# Side-chain swaps in a minibinder against a dioxygenase subunit

The target is aromatic-ring-hydroxylating dioxygenase subunit beta, from unclassified Betaproteobacteria.

Target sequence: MTGRNRAAVAYVGQTGEPMPVTEKTILAAELRLEVQEFYFRYAECLDGGRLQQWPEFFVDACTYRVATRRNLRMGPDDDLVSLSTKTSLRDRIAAIGQSEDYEPHVQRHIVSNFRIQAASDEELRVQANFQILRTFPERRTEYFVSGCYDDRIAISGKRLNFREKLCVLDSDVPPESLVYPI

Starting binder: GKEEKREIRKMVKELERRIKKGDFSPKKGKEFLQLLLRSVLGVNKLTSDKKEKKFTRKALSLLLSNFQMTPKKKPMMLKLAREYIKLAKRFLKR

This is the structural model for those sequences.
């Protein structure tokens, strides 16, 4: 990642025009594939129930937020979830296992339409769409939430890790229970 | 052990200080809830008392589902915090 990003090249613009294949285009495509794999691994981790591994997708000094679109418009006040530091993420995962509301279920993340909005040698800003379906034991698969990730991803050597992850829910009506990380 | 109890004691004191000061701006509110969650989890992990275990499990559920200090939720969260502090002080004396 780092060496390939030094000559930083604007990725495909919003116009939708085809971008010629050149050396710069090949490097941008490789970056895009690595970002795609990062999101696929993230989704696979959560969908596979590996909650204990979720914090490892983040750097130590990180933020994780879940908000509605209304919250963002009205200011920072009413995030549904707001955690700072990897330790806080680990604490939340441990709390899930000890709470009365712990009912194991399967999440299914559909992550799509991601865009690398900005890139430097040390950080990417990425926006992506998500949908999550949910399946509790002995019940049909149901829709849970949808929205947009607005993420800042740290680049360190060959690794990507979230520095900031903001999950913006489409509905201004919060889900009844938002316990698992999304 | 002894180290974990010391950390819980520090967290309980800080929770009390913030309640007394009463400053729950959006940033301070989320810091308070994060501190409360960590403290409750600490007692939950260490206690063998049946009533303390039941209380902390319920408190974790409320915190996980209602992790906000909005004007609507603030009274409930402060009540939870005060009840937790009483419990934690008894736990720490043992």
């Amino acid at each position: 990642m780092t060496g390939r990003n030094r000559a930083a090249v604007a990725y495909v613009g919003q116009t939708g025009e085809p971008m010629p294949v050149t050396e710069k285009t090949i490097l941008a495509a490789e970056l895009r594939l690595e970002v795609q794999e990062f999101y696929f691994r993230y989704a696979e981790c959560l969908d596979g129930g590996r909650l204990q591994q979720w914090p490892e997708f983040f750097v130590d000094a990180c933020t994780y937020r879940v908000a509605t679109r209304r919250n963002l418009r009205m200011g920072p006040d009413d995030d549904l979830v707001s955690l700072s530091t990897k330790t806080s993420l680990r604490d939340r995962i441990a709390a899930i296992g000890q709470s009365e509301d712990y009912e194991p279920h399967v999440q299914r993340h559909i992550v799509s339409n991601f865009r690398i909005q900005a890139a430097s040698d040390e950080e990417l800003r990425v926006q992506a769409n998500f949908q999550i379906l949910r399946t509790f034991p002995e019940r049909r698969t149901e829709y849970f939430v949808s929205g947009c990730y607005d993420d800042r991803i740290a680049i360190s050597g060959k690794r990507l890790n979230f520095r900031e992850k903001l999950c913006v829910l489409d509905s201004d009506v919060p889900p009844e229970s938002l316990v698992y990380p999304i | 052990g002894k180290e974990e109890k010391r950390e819980i004691r520090k967290m309980v004191k800080e929770l009390e200080r913030r309640i007394k000061k009463g400053d729950f701006s959006p940033k301070k509110g989320k810091e308070f809830l994060q501190l409360l969650l960590r403290s409750v989890l600490g007692v939950n992990k260490l206690t063998s008392d049946k009533k303390e275990k039941k209380f902390t499990r319920k408190a974790l559920s409320l915190l996980l589902s209602n992790f906000q200090m909005t004007p609507k939720k603030k009274p409930m969260m402060l009540k939870l915090a005060r009840e937790y502090i009483k419990l934690a002080k008894r736990f720490l004396k043992r």

All structures and binding outcomes here are computed predictions, not measurements.

## L60Y

L60, on binder helix 3, rests against target A95, Q98 and S99. With tyrosine in its place, predicted affinity falls sharply. The candidate has no reliably modelled binding arrangement, perhaps because the ring is too bulky for the space leucine fills.

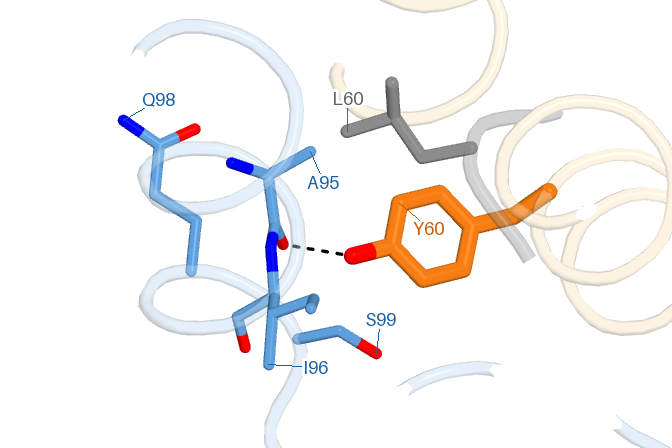
L60Y, with the old side chain in gray, the new one in orange, and target A95, I96, Q98 and S99 in blue. The close-ups each come from a single predicted structure, whose polar contacts are dashed; the text follows the consensus of the predictions, so the two can differ.

## R38N

On binder helix 2, R38 forms a salt bridge with target D91. Asparagine is strongly disfavored by the calculation. N38 still hydrogen-bonds to D91, but this small, neutral side chain probably covers too little of the target helix to replace arginine.

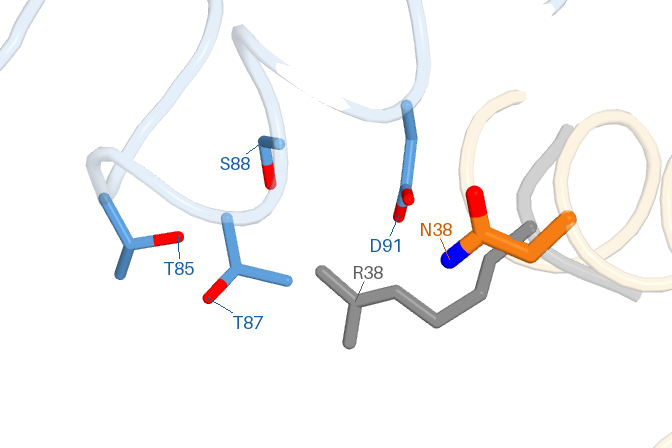
R38N beside target T85, T87, S88 and D91.

## L64V

Binder L64, in helix 3, touches target R92, A95, I96 and V179, and its backbone hydrogen-bonds to R92. Valine is predicted to strengthen binding, and this candidate becomes the baseline.

V64 keeps these interactions except the packing against R92, although nearby binder residues L60 and S61 lose some contacts. A compact side chain may fit this largely hydrophobic patch more comfortably, but the contacts alone do not explain the gain.

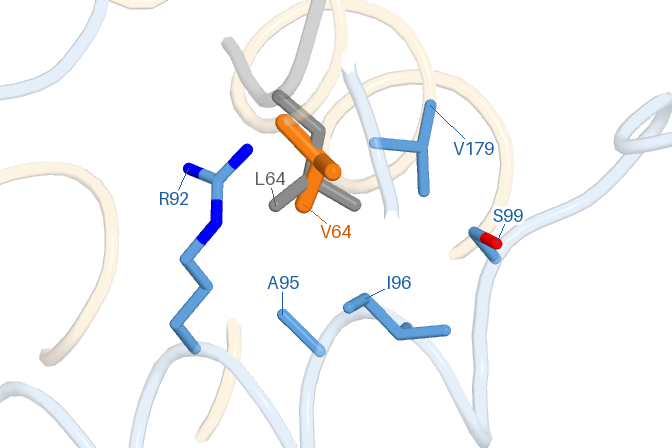
L64V among target R92, A95, I96, S99 and V179.

## F67Y

F67 sits in a binder loop and leans on L83 in a target strand. Predicted affinity falls when it becomes tyrosine. Y67 leaves L83 for target L80 and L178 and hydrogen-bonds to the backbone of P175, while binder Q68 and T70 lose packing contacts. The added hydroxyl seems to redirect the ring at the loop's expense.

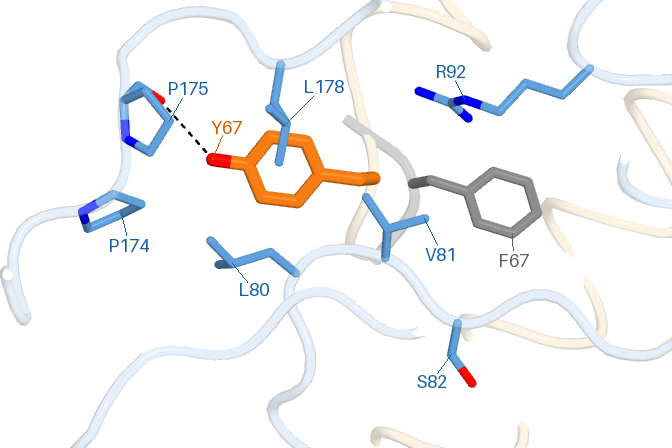
F67Y with nearby target residues including L80, S82, P175 and L178.

## S61T

From binder helix 3, S61 hydrogen-bonds to the backbone of target E100. Threonine leaves predicted affinity about the same, so serine stays. T61 makes the same bond, and its extra methyl group appears to add nothing useful.

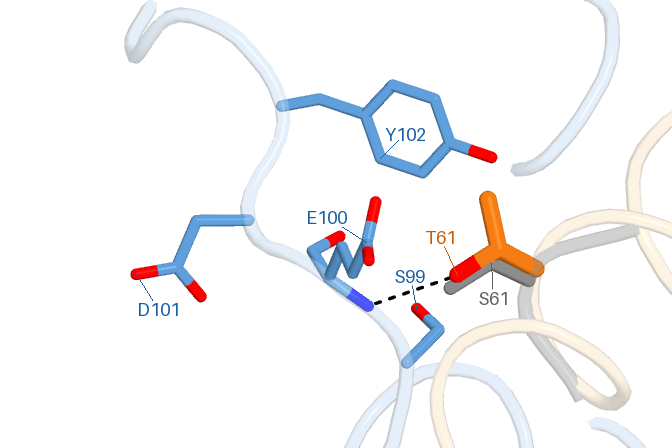
S61T next to target S99, E100, D101 and Y102.

## K30L

K30 reaches from binder helix 2 to hydrogen-bond with S82 and S84 on the target strand. The swap to leucine is predicted to weaken binding. L30 only grazes S82, and its hydrocarbon side chain cannot hydrogen-bond to the serines, which likely accounts for the loss.

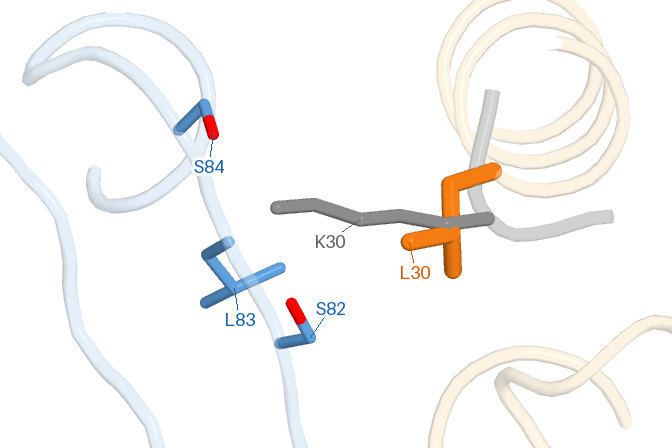
K30L alongside target S82, L83 and S84.

## L37Y

Binder L37, in helix 2, lies against D91 and A95 on the target helix. The calculation heavily disfavors tyrosine here. No dependable placement of the binder emerges, so crowding between the helices is only a plausible explanation.

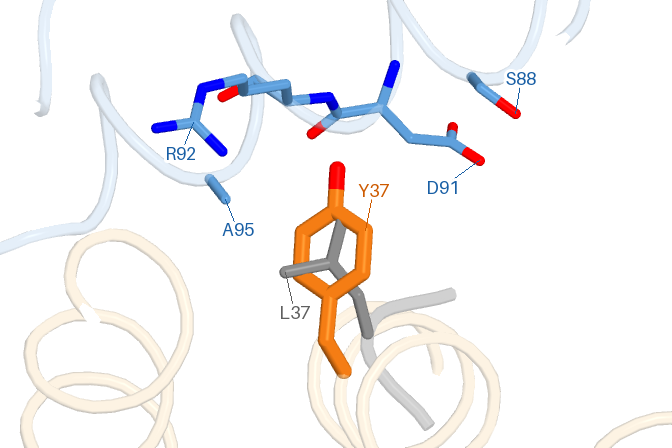
L37Y with target S88, D91, R92 and A95.

## T70Y

In the binder loop, T70 contacts target D78. Introducing tyrosine lowers predicted affinity. Y70 finds no lasting partner, and binder Q68 loses its hydrogen bond to the D78 backbone, suggesting that the large ring unsettles the meeting of these loops.

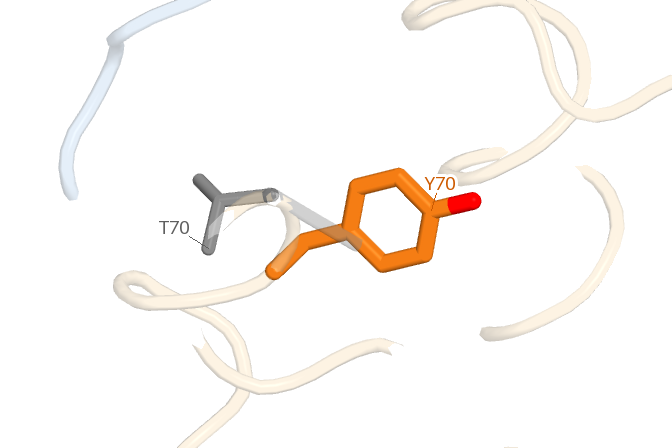
T70Y, with the old binder superimposed on the new pose and no target residue near enough to draw.

## R57P

In the baseline, R57 on binder helix 3 only brushes target Q98, S99 and E100. Proline is predicted to weaken binding greatly. The binder adopts a different pose, with P57 against target A95 and Q98. Proline lacks a backbone amide hydrogen and tends to distort helices, so the cost probably comes from the backbone.

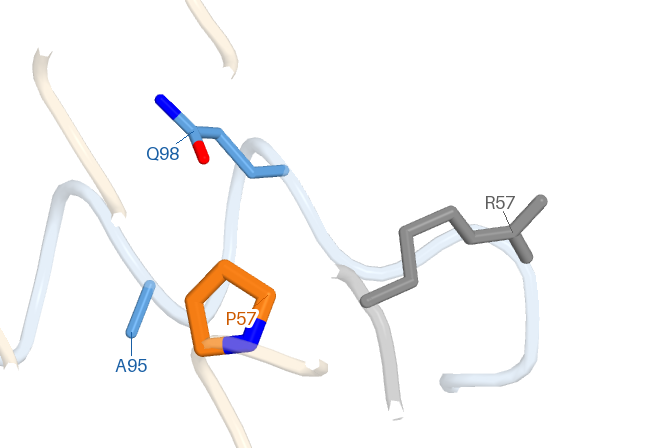
R57P near target A95 and Q98, with the old binder overlaid on the new pose.

## F67T

This candidate puts threonine in place of binder F67, the loop residue against target L83. Predicted affinity rises, and F67T joins L64V in the baseline.

T67 keeps the L83 contact and adds a hydrogen bond to the backbone of target S82. Binder L60 and S61 regain contacts, while Q68 and T70 give some up. Threonine plausibly suits the strand because it offers a hydroxyl while, unlike tyrosine, staying beside L83.

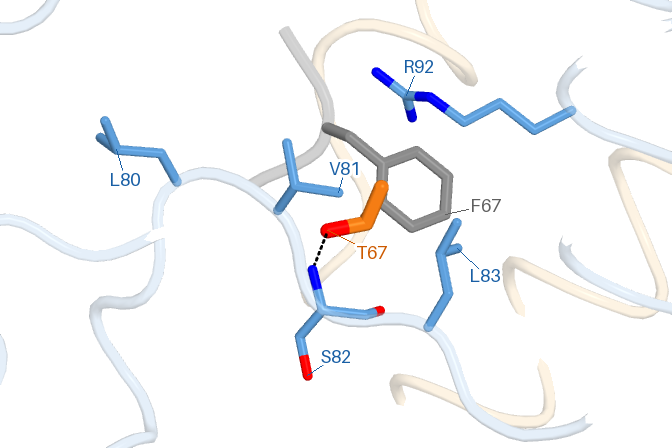
F67T beside target L80, V81, S82, L83 and R92.

## L37Q

Binder L37, still seated on target D91 and A95, now becomes glutamine. Predicted affinity drops steeply. Q37 touches A95 and hydrogen-bonds to the D91 backbone, yet its helix 2 neighbors K30, Q34 and R38 all lose contacts. Together with L37Y, this suggests that the site needs a nonpolar side chain of moderate size, and that a new hydrogen bond cannot make up for a poorer fit.

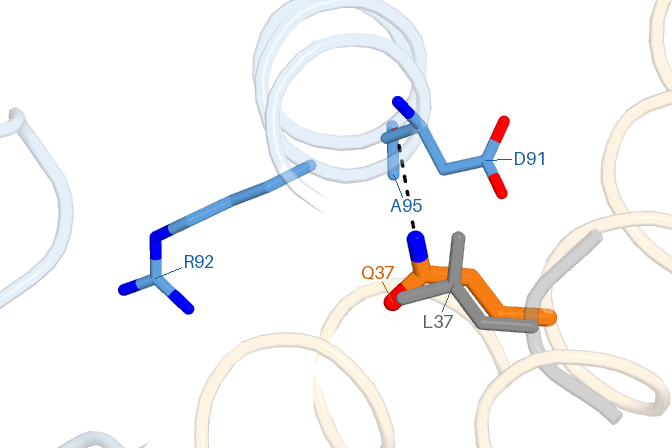
L37Q facing target D91, R92 and A95.

## R38H

Binder R38 both lies against target D91 and pairs with its charge. The calculation is essentially indifferent to histidine, and the baseline keeps arginine. H38 hydrogen-bonds to D91 and stays packed against it, and binder L41 also gains contact there. The contrast with asparagine suggests that a polar bond with enough packing can stand in for the salt bridge.

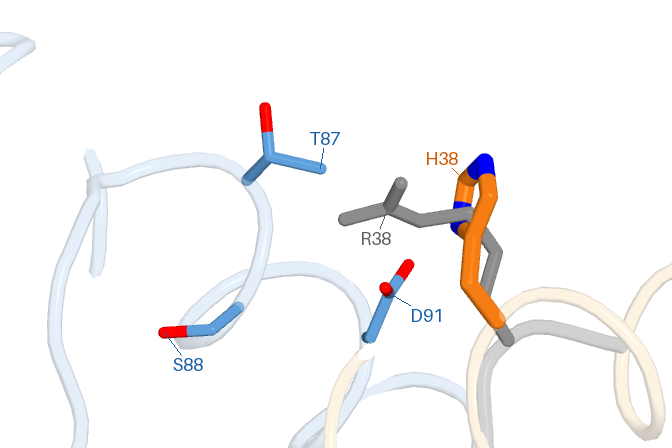
R38H with target T87, S88 and D91.

## N44L

N44, on binder helix 2, makes only glancing contact with target Q98. With leucine, predicted affinity holds roughly steady, and the swap is not carried forward. L44 settles against Q98, and binder L41 and Q68 add contacts, so a longer contact list need not mean stronger predicted binding.

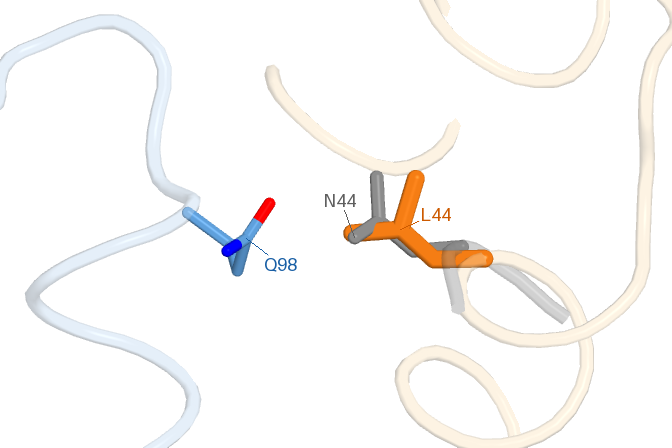
N44L next to target Q98.

## R57K

Binder R57 now hydrogen-bonds to the backbone of target Q98, and its own backbone bonds to that of E100. Lysine makes little difference to predicted binding, so arginine remains. K57 retains only the bond between backbones. As the proline result also suggests, the main chain may matter more here than the side-chain tip.

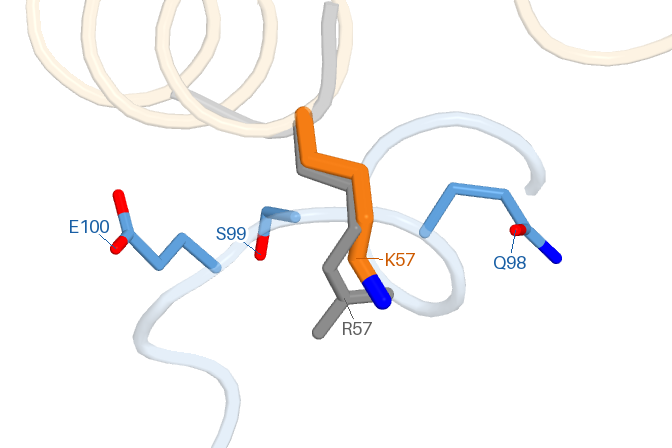
R57K along target Q98, S99 and E100.

## L60Y on the L64V/F67T baseline

Tyrosine again replaces binder L60, which in this baseline also contacts target A95, Q98 and S99. The swap is predicted to weaken binding severely. Once more the complex cannot be modelled with confidence, so the smaller residues at binder positions 64 and 67 apparently make no room for the ring.

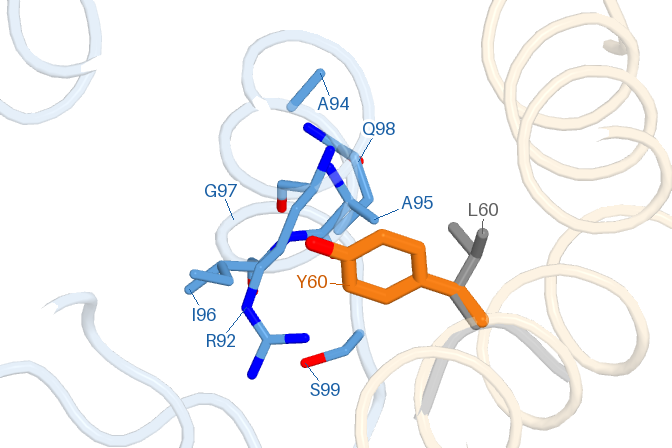
L60Y overlaid on the earlier design's pose, near target residues including R92, A95, Q98 and S99.

## S65K

S65, on binder helix 3, has no consistent partner on the target. Lysine is favored by the calculation and enters the baseline. K65 forms a salt bridge with target D101. Its length and positive charge probably let it engage an acidic loop beyond serine's reach.

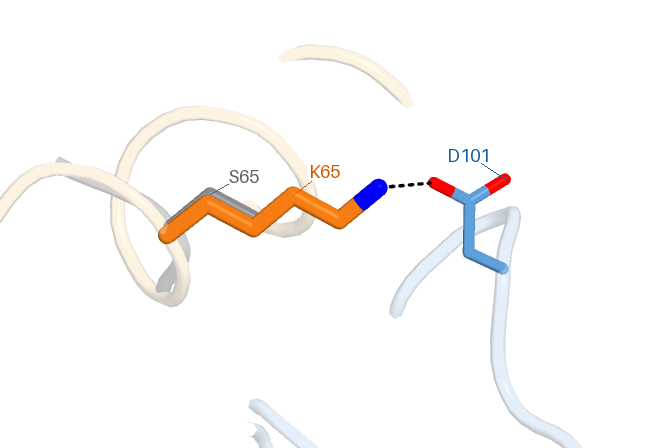
S65K beside target D101.

## L64V/F67T/S65K and what the target wants

The best design carries L64V/F67T/S65K, and its predicted affinity is far above that of the start.

Final binder: GKEEKREIRKMVKELERRIKKGDFSPKKGKEFLQLLLRSVLGVNKLTSDKKEKKFTRKALSLLVKNTQMTPKKKPMMLKLAREYIKLAKRFLKR

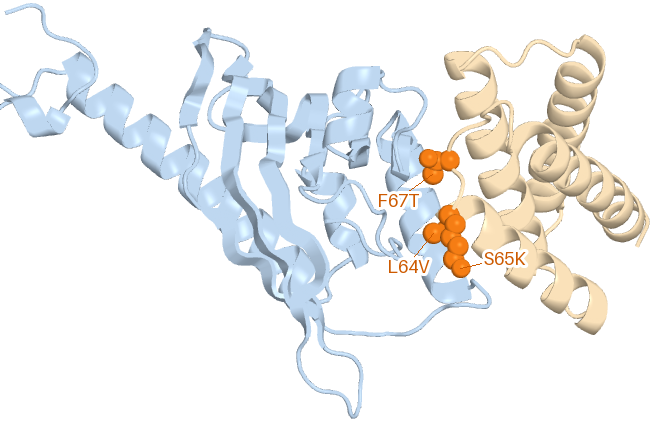
The whole final complex, with the target in pale blue, the binder in pale orange and the side chains that differ from the start as orange spheres.

The predictions favor a center of modestly sized aliphatic side chains around target A95: leucine at binder positions 37 and 60, and valine at 64. Around that center they favor polar partners. Binder K30 and T67 hydrogen-bond to the target strand at S82, K65 pairs with target D101, and arginine or histidine at binder position 38 both bonds to and covers target D91. Binder positions 57 and 61 hold the backbone of the target's E100 loop and tolerate lysine and threonine respectively, while position 44 accepts asparagine or leucine.

The calculations argue most strongly against tyrosine at binder position 37 or 60, glutamine at 37, asparagine at 38 and proline at 57. They also disfavor leucine at 30 and tyrosine at loop positions 67 and 70.